Q: The target is a phosphoesterase from Acholeplasmataceae: MKILITGDIHGKLDLLEQVIEKHPDIDYHLNTGDLSISIKDISQNDIIAVKGNADIYVTLPESRILNIDNEVIYLTHGHIENVKYGLNKLREKAKLQKATICIFGHTHKPLIELYDDILYLNPGSLKEAQHLIHIL

The starting minibinder is: MFLMNFSGLTRSELVTMAKINQAAANGGPKSKIRFRDKKTGREYLFKEFAEKDGSSNRAKFIDLETKEEREFSVSEVEPV

The predicted pose of the binder on its target:
């Protein structure tokens, strides 16, 4: 099981497509929001996305609960959880949802942290291909 | 400085990476966070990142018994 994680693309579709092309064998592409691309481009690239604070006019959910293999993934942009001011609200929500992995964005800062047996991941802004994870 | 390149890592390797970053944030060896060499079962404390920018996902560790230093990747050790 291979998951591509991207976020905070801010309209850089060409760069996003280059990243997708480097990973032709992924099972899922999860995105933390602030895409600023058309819903058509999201659909055509099979992106499972949430709504960021910059995605005003797109039909995307604010968060998702994804059951992939034995993982319960809480996917959110993080602006609703105020992640720029600390992770306490995010951790409360992830625990409430019984998440095993929480994926968020908004800060544009890559993060990996283990807290109360929940793995927290932030891909940062879209850069080179450093956002592929394997779930076994 | 933290390990930041989690591309191509498994869940268990991501957990190991998170624990190494926790050890680094809590005074390195002073954190008392232990790691086990998957091949030998020997236990270590985190000392420092192998590279200053954390790009290699490699760190230097101190053997708990012998005090010898060894370098491991996140794929070669696991938290105890």
């Amino acid at each position: 099981m291979k998951i591509l994680i991207t976020g905070d693309i801010h309209g850089k579709l060409d760069l996003l497509e280059q990243v997708i092309e480097k990973h032709p064998d992924i099972d899922y592409h999860l995105n933390t929001g602030d895409l600023s691309i058309s819903i058509k481009d999201i659909s055509q690239n099979d992106i499972i996305a949430v709504k960021g604070n910059a995605d005003i006019y797109v039909t995307l959910p604010e968060s998702r609960i994804l059951n992939i293999d034995n993982e319960v993934i809480y996917l959110t942009h993080g602006h609703i959880e105020n992640v720029k001011y600390g992770l306490n609200k995010l951790r409360e929500k992830a625990k409430l949802q019984k998440a095993t992995i929480c994926i968020f964005g908004h800060t544009h800062k890559p993060l990996i942290e283990l807290y109360d047996d929940i793995l927290y991941l932030n891909p940062g802004s879209l850069k080179e291909a450093q956002h592929l994870i394997h779930i076994l | 400085m933290f390990l930041m390149n989690f591309s191509g890592l498994t869940r268990s390797e991501l957990v190991t990476m998170a624990k190494i970053n926790q050890a680094a944030a809590n005074g390195g060896p002073k954190s008392k966070i232990r790691f086990r060499d998957k091949k030998t079962g020997r236990e270590y404390l985190f000392k420092e990142f192998a590279e200053k920018d954390g790009s290699s996902n490699r760190a230097k560790f101190i053997d708990l018994e012998t005090k010898e230093e060894r370098e491991f990747s996140v794929s070669e050790v696991e938290p105890v």

A: Every structure and outcome here is computed rather than measured, and real binding may differ.

Q: I can only afford swaps predicted to improve binding. Does L3R qualify?

A: It doesn't; predicted binding is flat. The binder's loop residue Leu3 only grazes target Ile112, and arginine finds no steady partner. A few contacts form elsewhere, but the baseline stays.

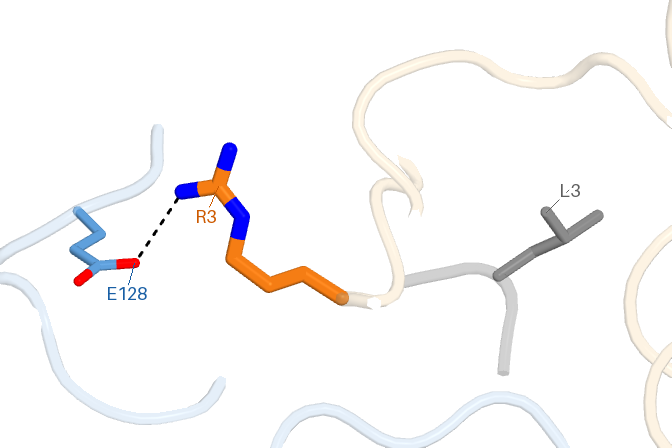
L3R near target Glu128, with the old side chain gray, the new one orange and target residues blue. Dashes in these pictures mark polar contacts in a single prediction; the text counts only contacts that most of the models share.

Q: After L3R+F6D+V74I, how well should it bind?

A: Probably better, so this becomes the baseline. In the binder's loop, Phe6 brushed several target residues, while Asp6 lies lightly against target His23 and His131, plausibly better company for an acid. Binder Met4 trades target Pro110 for Ile112, Leu121 and Asn122. Arg3 makes only glancing contact and Ile74 nothing steady. L3R alone was neutral, so F6D is a likely contributor, though it isn't isolated.

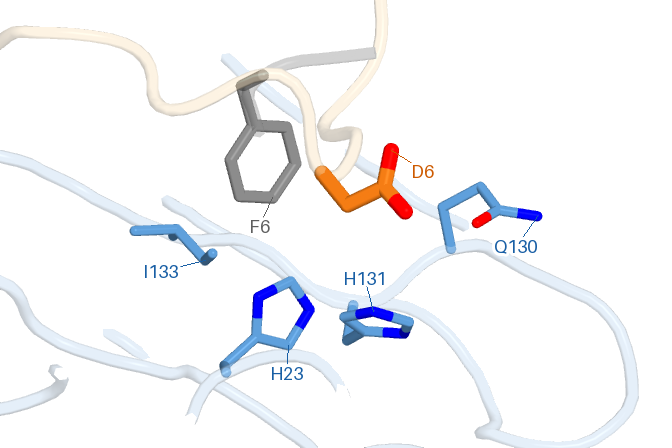
F6D with target His23, Gln130, His131 and Ile133.

Q: With N5L, should we expect an improvement?

A: No, expect no meaningful change. The binder's loop residue Asn5 skims target Gln130, Leu132 and Ile133, and leucine touches nothing consistently. The extra hydrophobic surface apparently goes unused, and Asn5 stays.

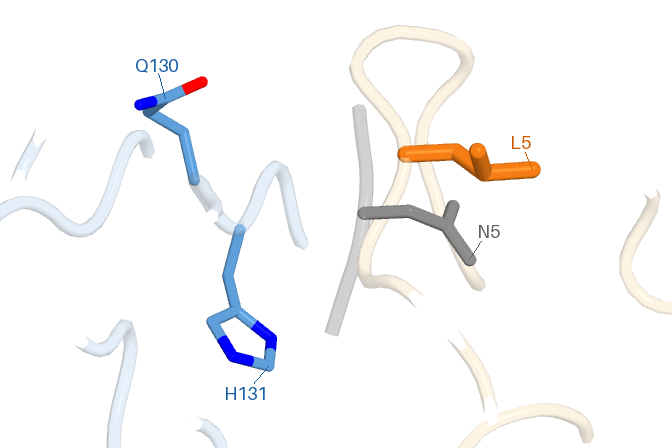
N5L with target Gln130 and His131.

Q: Which way does binding move with R3E+M17A?

A: Upward in the prediction, giving a new baseline. Binder Glu3 settles against target Pro110, which Arg3 only brushed. In the binder's first helix, Ala17 still meets target Ile112, so methionine's length seems unnecessary. This design alone can't apportion the credit.

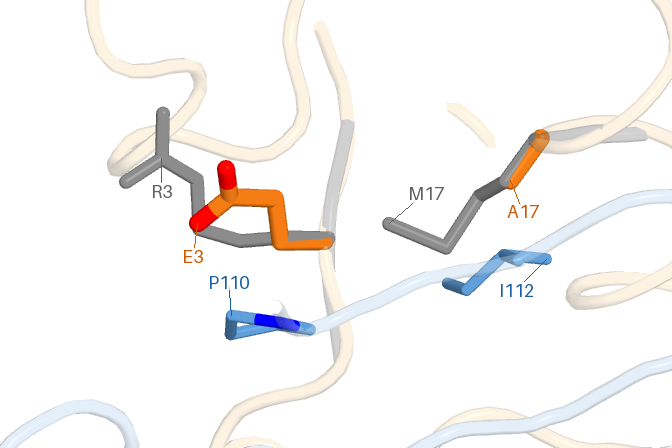
R3E+M17A with target Pro110 and Ile112.

Q: Does T10S+R11Q earn a place?

A: It doesn't; predicted binding drops sharply, and the binder can't be placed reliably. In the baseline, binder Thr10 only grazes target His134, but Arg11, in the first helix, forms a salt bridge with target Glu71 and leans on Leu119. Neutral glutamine can't make that bridge, which is the likelier cause.

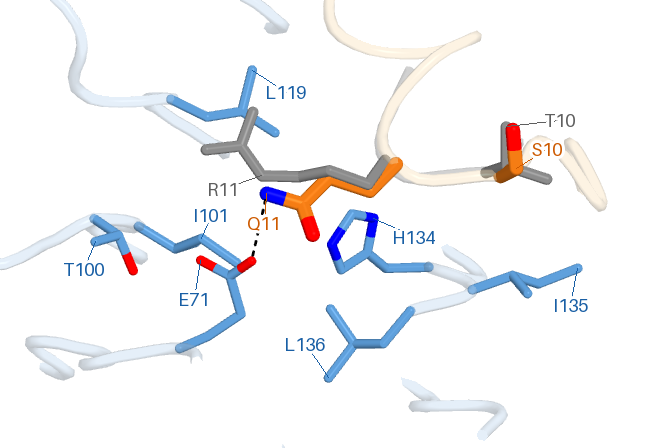
T10S+R11Q with target residues including Glu71, Leu119 and His134.

Q: How well should it bind after M4D+N21Q?

A: Probably far less well. Binder Met4 nestles among target Ile112, Leu121, Asn122 and Pro123, whereas Asp4 leaves that largely nonpolar patch for Leu132. On the binder's helix, the longer Gln21 loses Asn21's hydrogen bond to the backbone of target Ile112. Either loss could matter.

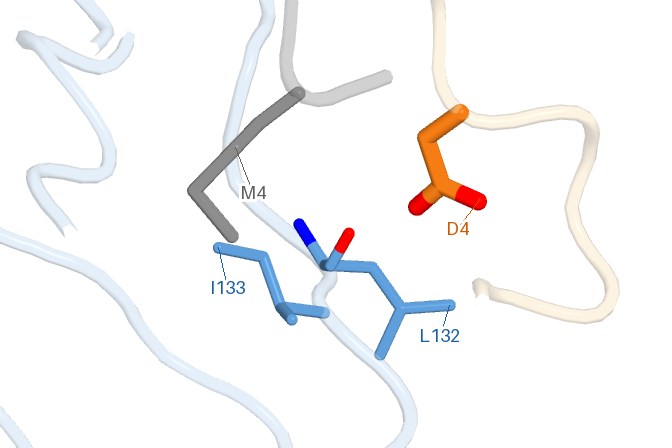
M4D with target Leu132 and Ile133.

Q: Would A18V improve the binder?

A: No, expect a large decline. The binder's helical Ala18 fits against target Ile112, Glu113 and Leu114, and valine keeps only Ile112. Binder Ala17 loses its contact with that residue too, suggesting that the branched side chain props the helix away from the target strand.

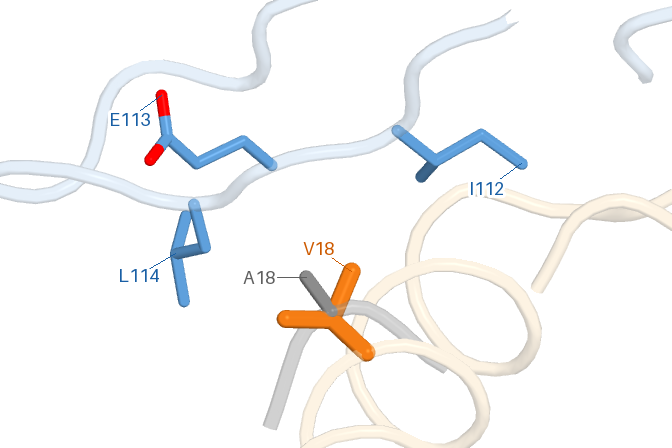
A18V with target Ile112, Glu113 and Leu114.

Q: What direction does F2R+L14M+A17S take?

A: Steeply downward, by the prediction. Binder Phe2 grazed target Ile112, and Arg2 has no steady partner. In the helix, Met14 keeps target Leu119 and Leu121 but exchanges Ile112 for Ile133, while Ser17 puts a polar group against Ile112. Binder Met4 also lets go of Ile112 and Leu121. Poorer hydrophobic cover of Ile112 may be responsible, but no single swap can be blamed.

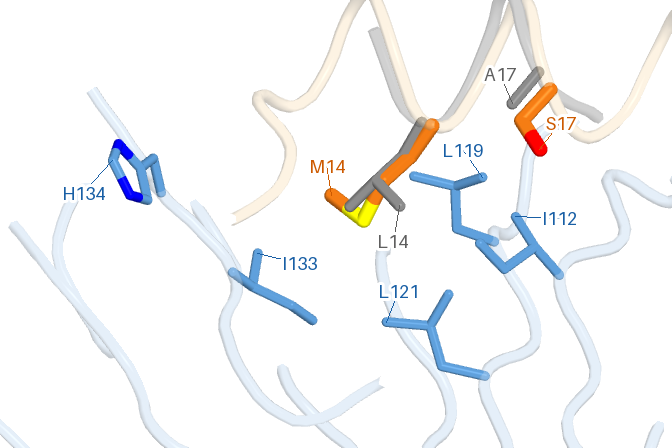
L14M+A17S with target Ile112, Leu119, Leu121, Ile133 and His134.

Q: Does R11E make the cut?

A: It doesn't; predicted binding falls a long way, with no dependable placement on the target. Binder Arg11 paired with target Glu71, and glutamate would set one negative charge against another. As a lone swap, it shows how much depends on this position.

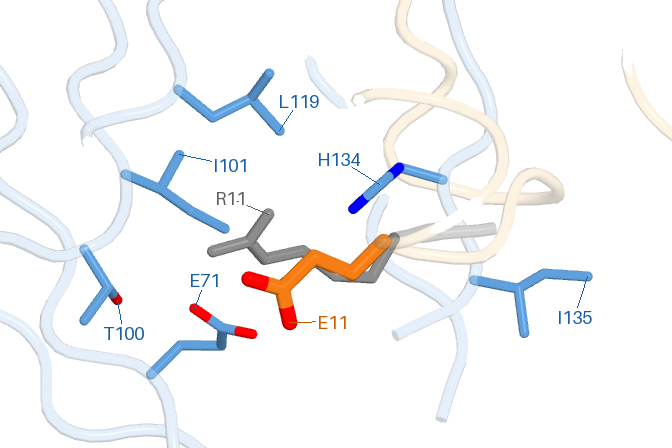
R11E laid onto the earlier pose, with target residues including Glu71 and Leu119.

Q: And after E3R, how well should it bind?

A: Probably better, and this is the new baseline. Binder Arg3 rests on target Pro110 as Glu3 did, and binder Val15 now reaches target Leu119. These contacts don't explain the preference for arginine. Restoring it does leave M17A as the only difference from the baseline before R3E+M17A, so the alanine appears helpful in itself.

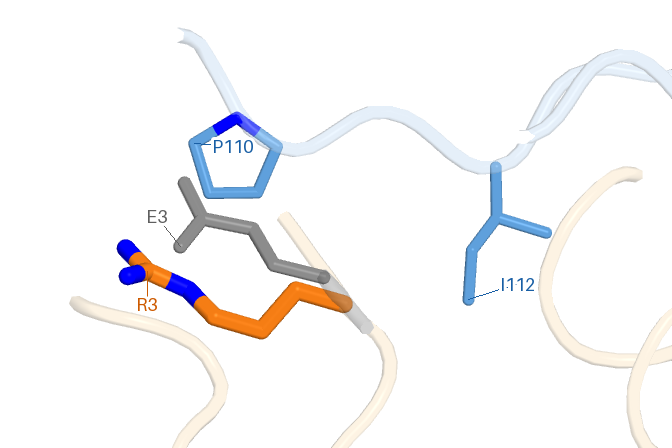
E3R with target Pro110 and Ile112.

Q: Should we expect a gain from L14F?

A: No, expect a decline. Binder Phe14 meets the same target residues as leucine: Ile112, Leu119, Leu121 and Ile133. The binder's loop gains backbone hydrogen bonds, but its Val15 loses target Leu119. The ring may be too bulky for a site that leucine already fills.

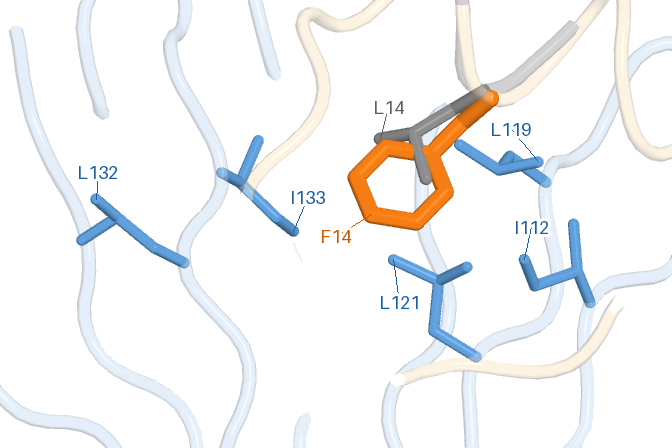
L14F with target Ile112, Leu119, Leu121, Leu132 and Ile133.

Q: Which way does M4F+G8A+E51S move binding?

A: Downward in the model. Binder Phe4 lies on target Pro110, Leu111 and Ile112, giving up methionine's reach to Leu121, Asn122, Pro123 and Ile133. Binder Ala8 adds contact with target Ile133 and Ile135, and position 51 stays off the interface. Binder Arg11 loses its backbone hydrogen bond to target His134. A rigid ring may fit less well than flexible methionine, though the swaps aren't separated.

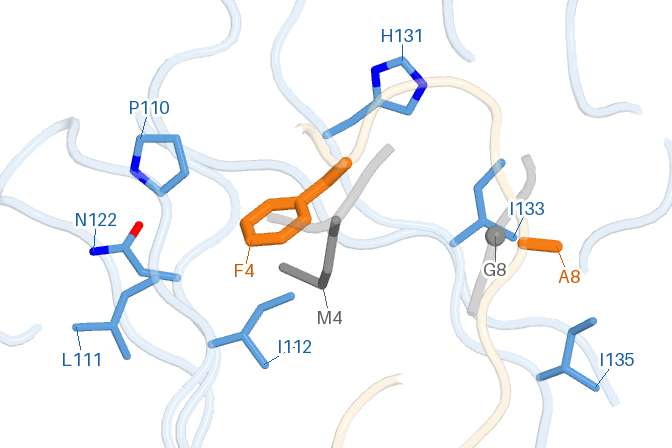
M4F+G8A with target residues including Pro110, Ile112, Ile133 and Ile135.

Q: Is N5P+R11E worth the budget?

A: It isn't; predicted binding is far weaker, and the binder's position becomes uncertain. Binder Asn5 had a backbone hydrogen bond with target Leu132, which proline could disrupt, being rigid and lacking an amide hydrogen. But R11E, which removes the bridge to target Glu71, was enough for a similar result earlier, so proline's effect is unknown.

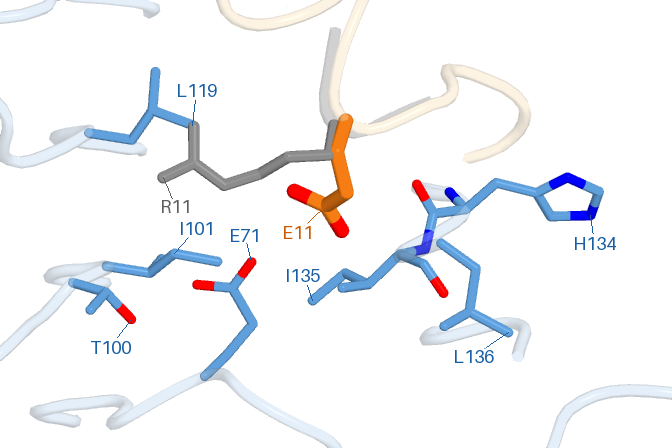
R11E laid onto the earlier pose, with target residues including Glu71 and His134.

Q: How well should it bind with N5T+G8W+R11K?

A: Probably less well. Binder Lys11 keeps the salt bridge to target Glu71 but loses arginine's Leu119 contact and the backbone bond to His134. Binder Thr5 loses the backbone bond to target Leu132. Binder Trp8 spreads over target Lys2, Ile26 and Leu132 through His134, evidently without compensating. The decline is milder than with glutamine or glutamate at 11, consistent with positive charge mattering there.

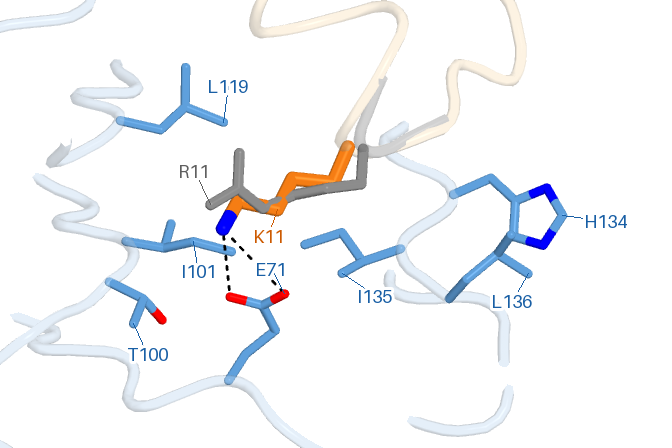
R11K with target residues including Glu71, Ile101, Leu119 and His134.

Q: Would D6N+L14E bring an improvement?

A: No, expect a large decline, with no reliable bound arrangement. In this baseline, binder Asp6 forms a salt bridge with target Lys22, which neutral asparagine can't. Binder Glu14 would push a charge into the hydrophobic patch around target Leu119 and Leu121. Both are plausible causes.

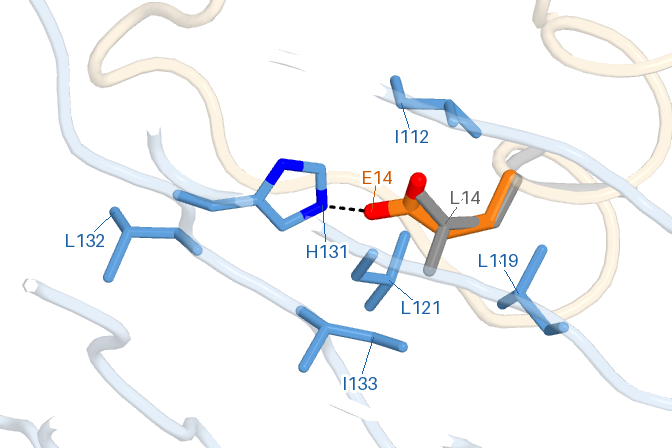
L14E with target residues including Ile112, Leu119, Leu121 and Ile133.

Q: What is the direction for D6L?

A: Sharply downward, as modelled. Binder Asp6 engaged target Lys22, His23 and Gln130, but leucine goes to Ile112 and the binder shifts. Its Met4 loses target Ile112 and Leu121, and its Arg3 loses Pro110. The aspartate seems to hold the loop in position.

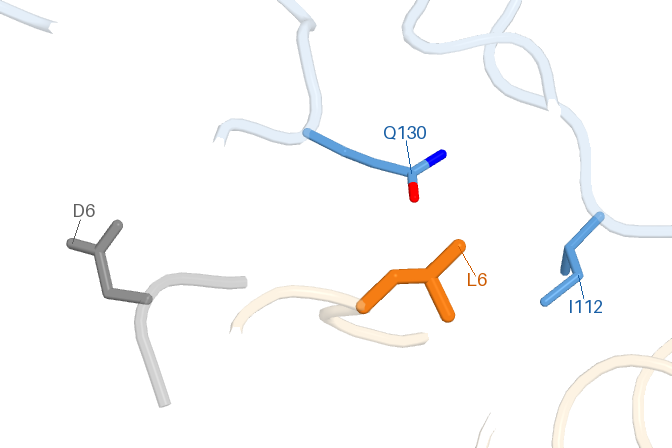
D6L with target Ile112 and Gln130.

Q: Which design is best overall?

A: The baseline reached with E3R, which differs from the start by L3R+F6D+M17A+V74I. It is predicted to bind far better than the start, with a confidently modelled interface.

Its sequence is: MFRMNDSGLTRSELVTAAKINQAAANGGPKSKIRFRDKKTGREYLFKEFAEKDGSSNRAKFIDLETKEEREFSISEVEPV

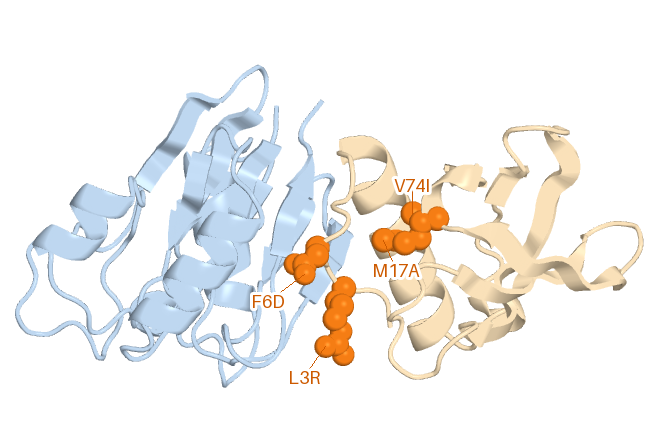
The final complex, with the target pale blue, the binder pale orange and side chains that differ from the start as orange spheres.

Q: What does this target want from a binder?

A: The predictions favor a hydrophobic core with a salt bridge on either side. Binder Met4 and Leu14 cover the target's patch around Ile112, Leu121 and Ile133, helped by Val15 on Leu119. Binder Arg11 pairs with target Glu71, and Asp6 with target Lys22.

They also favor small alanines at binder positions 17 and 18, where the helix meets the target strand, and arginine over glutamate at 3, beside target Pro110. Hydrogen bonds link the backbones of binder Asn5, Leu9 and Arg11 to target Leu132 or His134, and binder Asn21 to the backbone of target Ile112.

The clearest things to avoid in the binder are an acid at 11, leucine in place of Asp6, and extra bulk at 14 or 18. Acids at 4 or 14 also look unfavorable, though they appear only alongside other swaps.